Designing a minibinder against a YjjG-family nucleotidase

The site on this target, a noncanonical pyrimidine nucleotidase of the YjjG family from Terriglobia, poses a mixed chemical problem. A strand offers backbone groups for hydrogen bonding, but its aromatic and aliphatic side chains lie among arginines, with acidic and polar residues nearby. A binder has to cover the greasy parts without stranding the charges.

Target sequence: MSRGMWCGRFWLRPIEAMPGYTWLLFDADGTLFDFDKAEERALELVLADLKQPASESALRSYRAINRELWHGFELGRVTQAEIKVRRFQLWMEELRVEADPDETGHNYVRHLSEQTDLLPGAQELVEMLSEHYRMVIVTNGLKEVQRPRMQRSSLSPYFEDVIISGELGVAKPDPRFFDATFARMGHPQRQEVLMVGDSLSADMQGGIQYGLDTCWCNFRNEQTELSVTHEVTGLDQLAALLSR

Starting minibinder, 93 residues: MEYYIESEDGRRVPFEELERNSSASNVKFLVAFARYMAENYDEVVAEYGEELAKKVAERLLEIQKKYDAQGKFTPEEKAEFLNEIRVFLEGLQ

Structure prediction before any mutation:
Amino acid sequence: MSRGMWCGRFWLRPIEAMPGYTWLLFDADGTLFDFDKAEERALELVLADLKQPASESALRSYRAINRELWHGFELGRVTQAEIKVRRFQLWMEELRVEADPDETGHNYVRHLSEQTDLLPGAQELVEMLSEHYRMVIVTNGLKEVQRPRMQRSSLSPYFEDVIISGELGVAKPDPRFFDATFARMGHPQRQEVLMVGDSLSADMQGGIQYGLDTCWCNFRNEQTELSVTHEVTGLDQLAALLSR
Amino acid sequence: MEYYIESEDGRRVPFEELERNSSASNVKFLVAFARYMAENYDEVVAEYGEELAKKVAERLLEIQKKYDAQGKFTPEEKAEFLNEIRVFLEGLQ
């Protein structure tokens, strides 16, 4: 399918006319934190608890189930409370394992909250950006994962706040999430704020709907019809975009 | 080049970012901008002048060469891009 942006007017503008941001809203998982690595480690520990091998098929099965449920959450079709248990009900059914999905979910969340690995270059990027920008973490993840992990993270000193959907009771892309975030930031002008994240449905759609400039972290080489303001394929490109 | 390209739907792409970031989205953006330049030759030259317009076209050719070396263009995209830039540059002669 052809992209719609290719029919229309363009302008050449001096780089000095690029809008200047004072605030960066950062998604956490898949943008700064290595969620795939954290998930894999937590699943390996859960599988060990269940006395099951950490096979590639078991990991792939979990990831597919989890992805569908979180997508449903973003669309308002499931709750976070449902995700915590239901993903393990479905996963253990596929693995033909009999165990308590509530206990398994609790153990997974505990293990996951202990994983603080960053994407390559994230530490250096955040340190550099902190010299020029005010920064806030904005995440749809579970509060039982996100709050402890952020407290353990070397990134913690560089962010003025961590806004977690599970603590607010509302999530990206809902504009009420951004209303609450902006209130915590002291009501900056929307033009001063850049939403940075990897999720099209949560970060990009949410930022666009709220009237923010957006930077899509397209680390998986995907395509979109959304009119994001900027697109990067690596943290090095994000650093170059936001250098002062 | 110290410019960025802004599209009507709000995308803002510095030339430096376009050069570094050869995604499918950026290939389509590159082709679309080349088409815009050729189809709106008089307006582009009137607004930016021949010197800048020529520098921009030449910069787009360098970016296209890099993308092509990475296998990012379909044959159709490559043919369209090169034709649009050729038409634009011939207009400057």

The binder's first strand and its flanking loops pair with the target backbone between R9 and I15. Its second strand hydrogen-bonds to target T229, and its helices cover target F10 and L12. All structures and binding effects here are computed, not measured. Each variant is compared with the baseline, the best design up to that point.

Under N83H, the binder's predicted affinity moves sharply upward. The position lies in the fourth helix, where neither asparagine nor histidine makes steady contact with the target, so the contacts do not explain the gain. H83 joins the baseline.

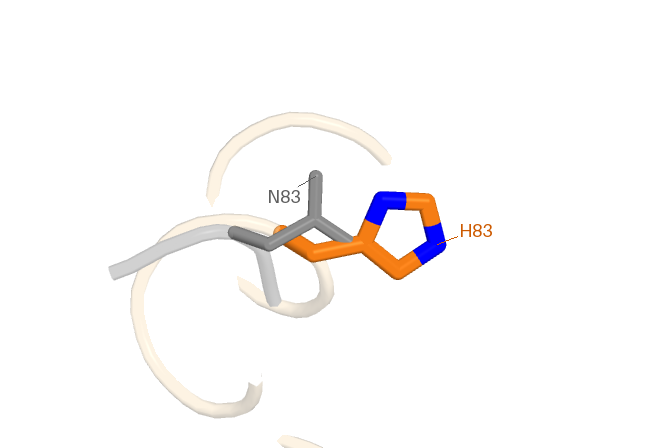
Binder mutation N83H, with the old side chain gray and the new one orange; target residues, blue in close-ups, are too distant to appear. The close-ups each come from a single predicted structure, whose polar contacts are dashed; only those that persist from model to model count as bonds in the text.

Y3W is predicted to render the binder less potent at binding than the baseline. Both rings rest against target L12, R13 and P14 from the first strand. Elsewhere, binder A24 reaches target Q223 and binder E43 pairs with target R9, while binder R35 and E39 part from target R3. The larger indole may shift the fit without finding any new partner itself.

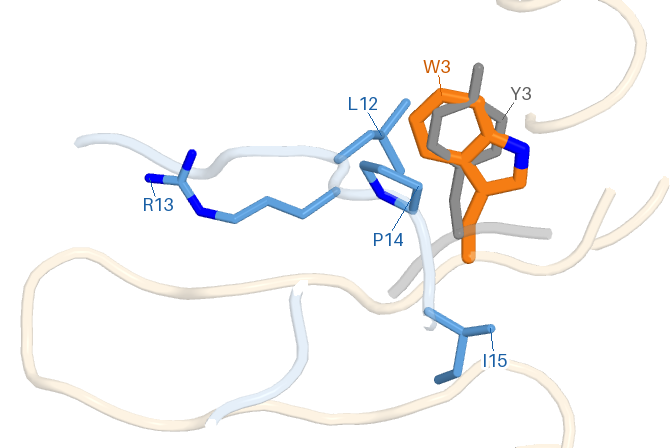
Y3W beside target L12, R13, P14 and I15.

Relative to the baseline, E2D with S25T greatly weakens the modelled association. In the opening loop, the shorter aspartate keeps the backbone hydrogen bond to target I15 but no longer packs against it. In the second helix, threonine loses serine's hydrogen bond to target E231. Either loss could be responsible.

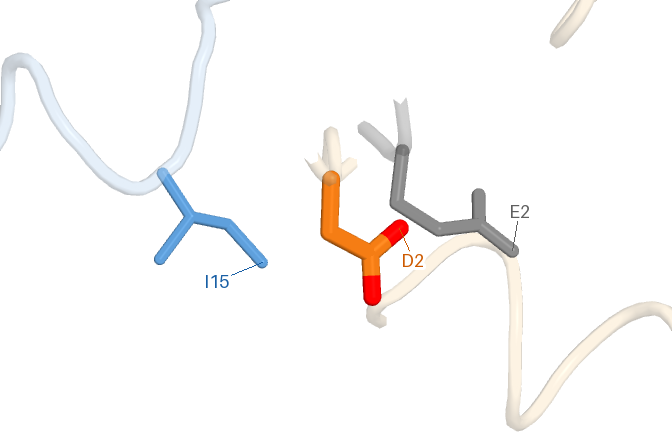
E2D beside target I15.

With Y4H, the binder is expected to bind far less avidly. The first-strand tyrosine pairs with the backbone of target R13 and lies against R13, P14, I15, A17 and M18. The variant cannot be placed reliably on the target, perhaps because a smaller, more polar ring covers this largely nonpolar patch poorly.

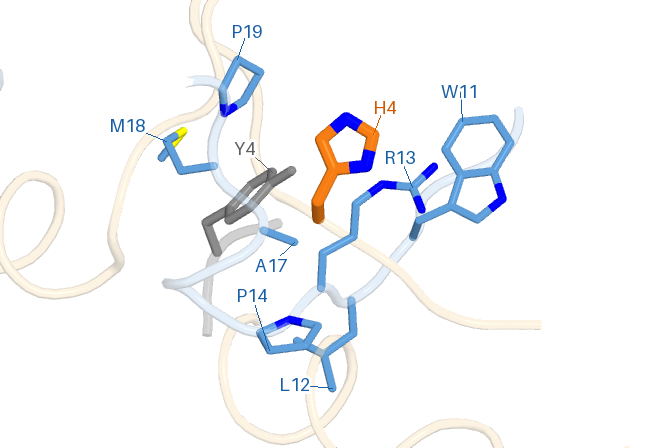
Y4H laid onto the baseline pose, near target residues including R13, P14, A17 and M18.

Under E2L and G10N together, computed affinity falls steeply. Binder E2 contacts target I15, while G10, in the second strand, only grazes target T229. No dependable binding arrangement emerges. Asparagine might crowd a spot suited to glycine, but the two mutations cannot be separated.

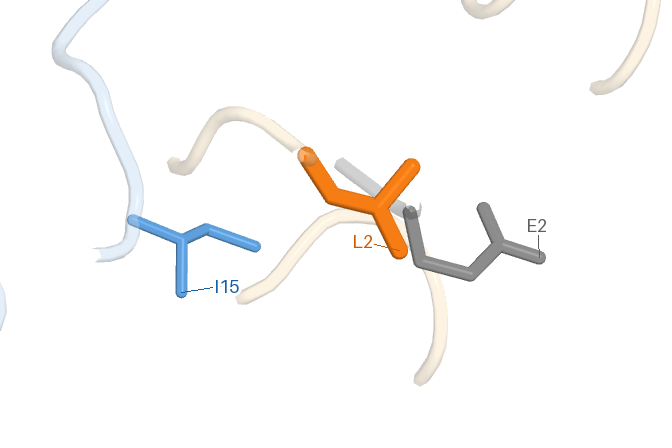
E2L next to target I15.

Y3I with F29M leaves the binder a much less potent partner in the prediction. In the baseline, Y3 covers target L12, R13 and P14, and F29 in the second helix meets target W6 and F10. The variant's placement is uncertain, though giving up two flat aromatic faces plausibly costs packing.

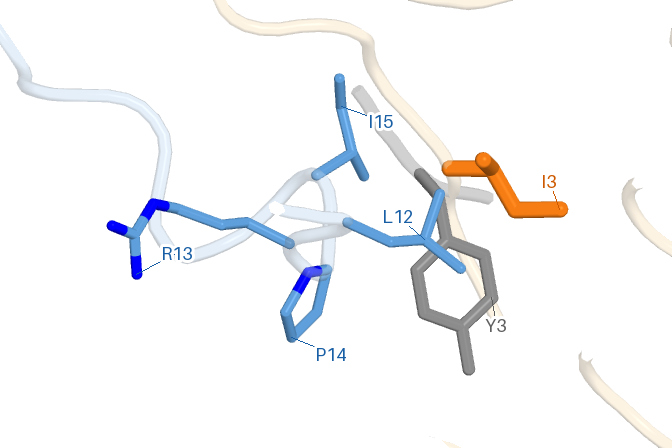
Y3I laid onto the baseline pose, with target L12, R13, P14 and I15.

Compared with the baseline, Y3L with R12F greatly weakens the predicted association. Besides removing the Y3 ring, this replaces a second-strand arginine that forms a salt bridge with target D213 and lies along target M18, P19 and T229. Phenylalanine cannot supply that charge, but without a trustworthy complex, each mutation's share is unknown.

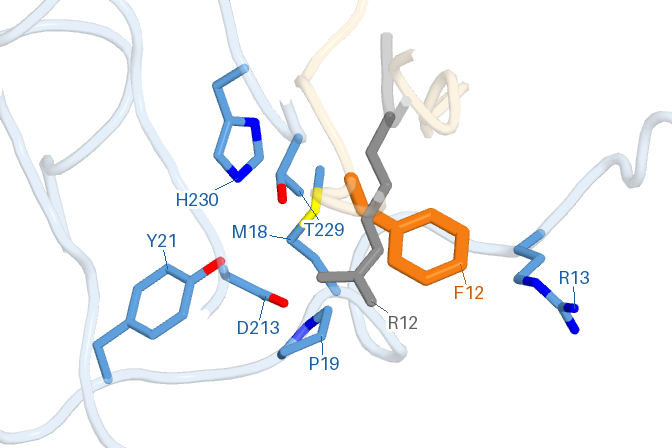
R12F laid onto the baseline pose, near target residues including M18, P19, D213 and T229.

With E39Y, the binder is predicted to bind much less avidly. The glutamate, in the second helix, forms a salt bridge with target R3, and tyrosine is neutral and bulkier. The variant has no well-defined binding position, leaving it unclear whether the lost charge or the added ring matters.

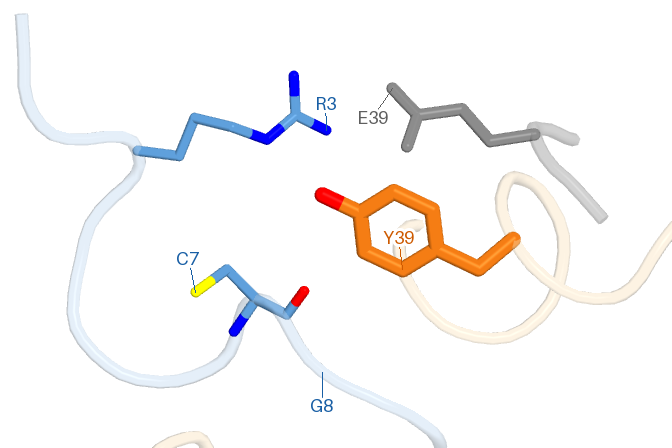
E39Y laid onto the baseline pose, with target R3, C7 and G8.

Under Y4V and A24L, modelled affinity drops sharply. Valine keeps the backbone bond to target R13, but of tyrosine's packing partners only target I15 remains. Binder P14 also leaves target I15 and M18, and binder E39 loses its salt bridge. In the second helix, L24 settles against target Q223, which alanine only brushes. Taken with Y4H, this suggests that position 4 needs a broad side chain, though A24L may contribute.

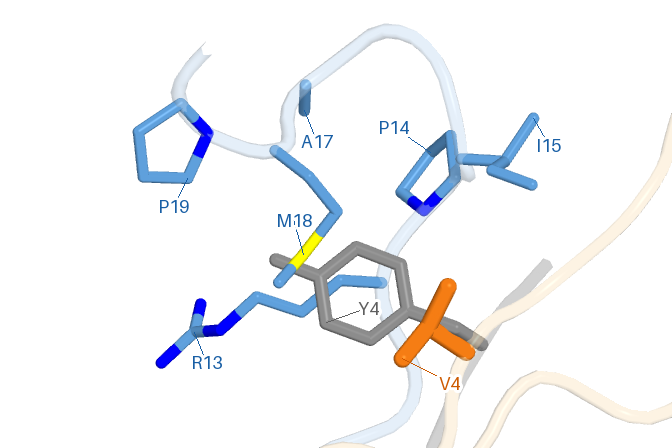
Y4V among target R13, P14, I15, A17, M18 and P19.

S7E with A32L is expected to make the binder far less potent at binding. Binder S7, in the first strand, sits against target W6 and F10, and binder A32, in the second helix, also touches W6. No reliable complex is obtained. Larger side chains may not fit beside these rings, and glutamate would also bring a charge there.

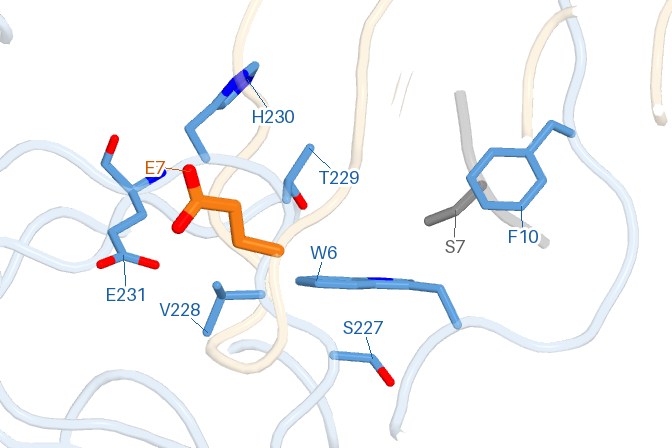
S7E laid onto the baseline pose, near target residues including W6, F10 and E231.

Relative to the baseline, R12V with E47Y severely weakens the computed association. Valine retains the backbone bond to target T229 and touches T229 and H230, but lacks arginine's reach to target M18, P19 and D213. In the second helix, Y47 makes no lasting contact where glutamate pairs with target R9. Losing both salt bridges is a plausible cause.

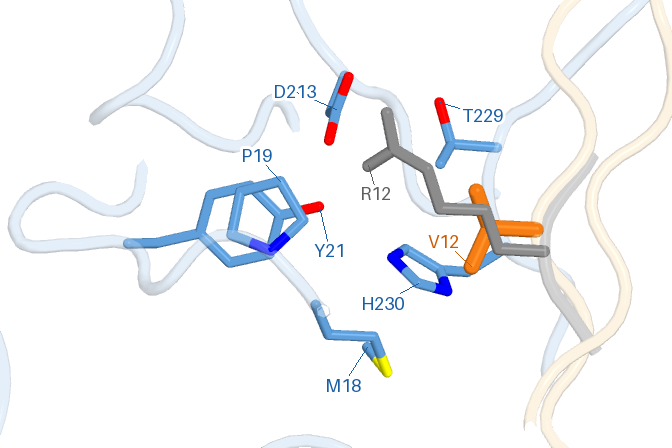
R12V with target M18, P19, Y21, D213, T229 and H230.

With E6V, the modelled binder binds less avidly. This first-strand position keeps its backbone bond to target W11 and its packing against W11 and R13, but loses the salt bridge to R13. Contacts also reshuffle elsewhere: for example, binder S23 gains a hydrogen bond to target E231, while binder D9 loses one to target W6. Charge pairing seems more useful here than valine's preference for strands.

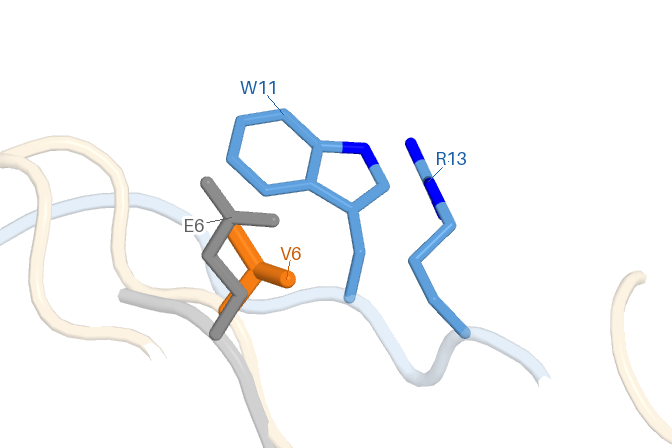
E6V beside target W11 and R13.

Under D9M, predicted affinity moves far downward. From the loop between the binder's strands, aspartate hydrogen-bonds to target W6 and S227. Methionine still touches S227 but makes neither bond, which suggests that this spot calls for a good hydrogen-bond acceptor.

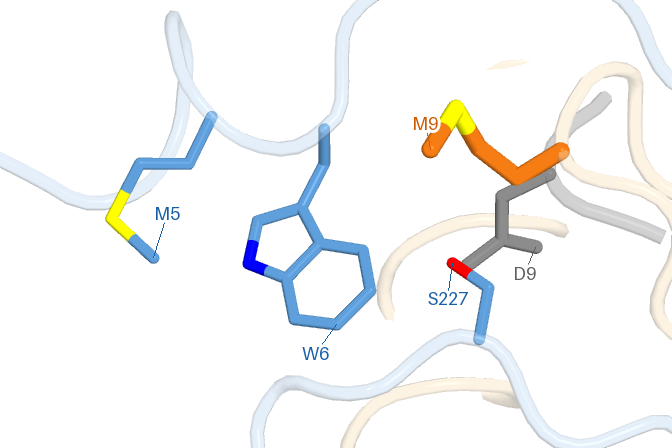
D9M with target M5, W6 and S227.

V56L renders the binder, by computation, much less potent at binding than the baseline. Both side chains reach target L12 from the third helix. Binder M1 gains contact with target P14, but binder D9 loses its bond to target W6 and binder R12 slips off target M18. The longer leucine may displace neighbouring parts of the interface.

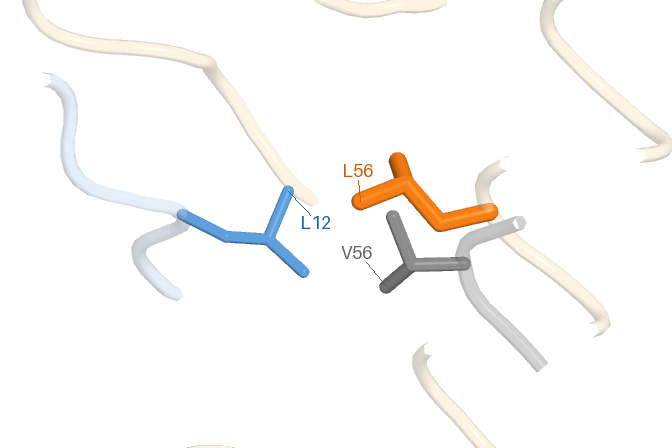
V56L beside target L12.

Against the baseline, D9G greatly weakens the predicted association. Glycine has no side chain to take over aspartate's bonds to target W6 and S227, and it may loosen the loop. The variant's contacts are uncertain, but the outcome agrees with D9M in pointing to the carboxylate.

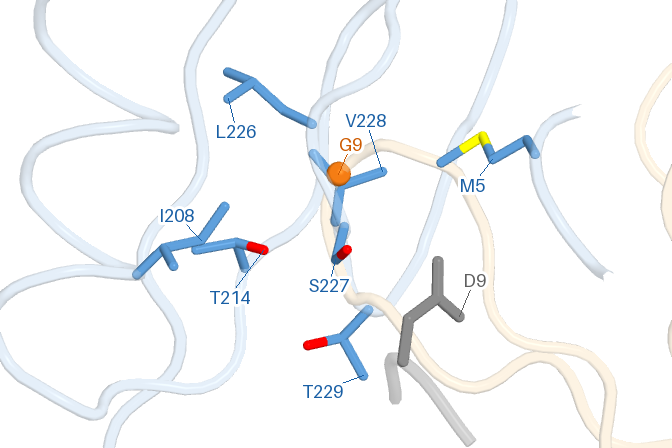
D9G laid onto the baseline pose, near target residues including M5, S227 and T229.

With Y4D, the binder is expected to hold the target far less avidly. A short, charged side chain replaces the ring that spans target R13 through I15, A17 and M18, and no convincing bound arrangement results. As with histidine and valine, the likely problem is lost coverage of that patch.

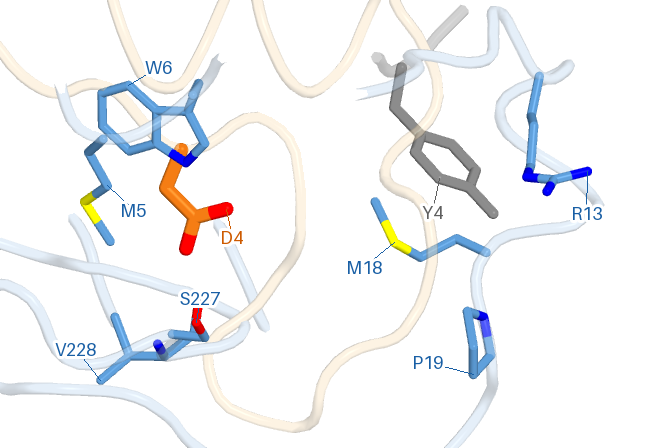
Y4D laid onto the baseline pose, near target residues including R13, M18 and P19.

Under R20E and E58K, predicted affinity moves upward. These charge reversals lie in the first and third helices, and neither position steadily contacts the target before or after. The contacts do not explain the gain, and neither mutation can be credited alone. The salt bridge from binder E39 to target R3 disappears, so its absence is unlikely to account for the E39Y result by itself. Both mutations are kept.

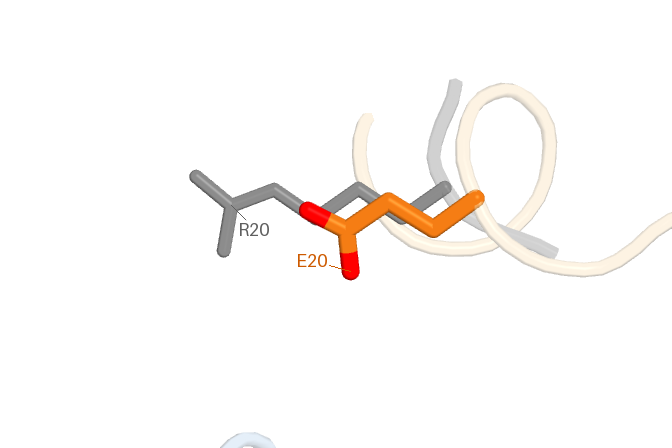
R20E on the binder, with no target residue near enough to be drawn.

The best design overall carries R20E, E58K and N83H. It is predicted to bind far better than the starting design, and its interface is modelled with confidence.

Final sequence: MEYYIESEDGRRVPFEELEENSSASNVKFLVAFARYMAENYDEVVAEYGEELAKKVAKRLLEIQKKYDAQGKFTPEEKAEFLHEIRVFLEGLQ

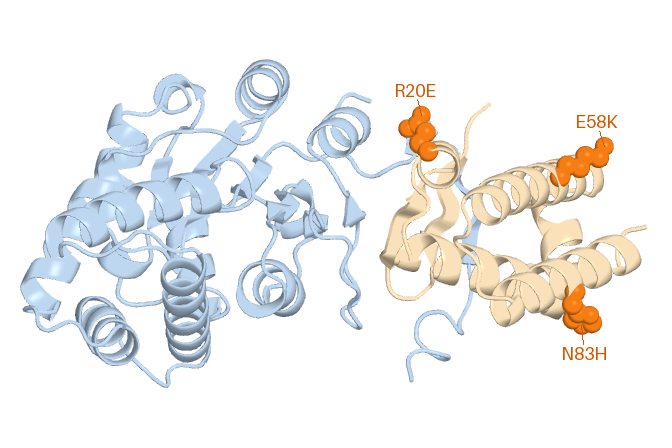
The final complex, with the target pale blue, the binder pale orange and the side chains changed by R20E, E58K and N83H as orange spheres.

For this target, the predictions favor a binder strand paired with the backbone from target R9 to I15, supported by closely matched side chains. Single mutations give the clearest evidence. On the binder, they favor tyrosine at 4 for broad packing, tyrosine over tryptophan at 3, glutamate at 6 opposite target R13, aspartate at 9 to bond with target W6 and S227, and a compact valine at 56 against target L12. Paired mutations suggest, less firmly, keeping binder R12 and E47 for their salt bridges, E2 for packing, S25 for its hydrogen bond, and aromatic F29 with small S7 and A32 around target W6 and F10.

The predictions disfavor shrinking binder Y4, adding bulk at already packed positions, trading charged partners for hydrophobic ones, and placing tyrosine at binder position 39. The predicted gains all come from helical positions with no steady target contact, which favors preserving this interface and exploring the surface beyond it.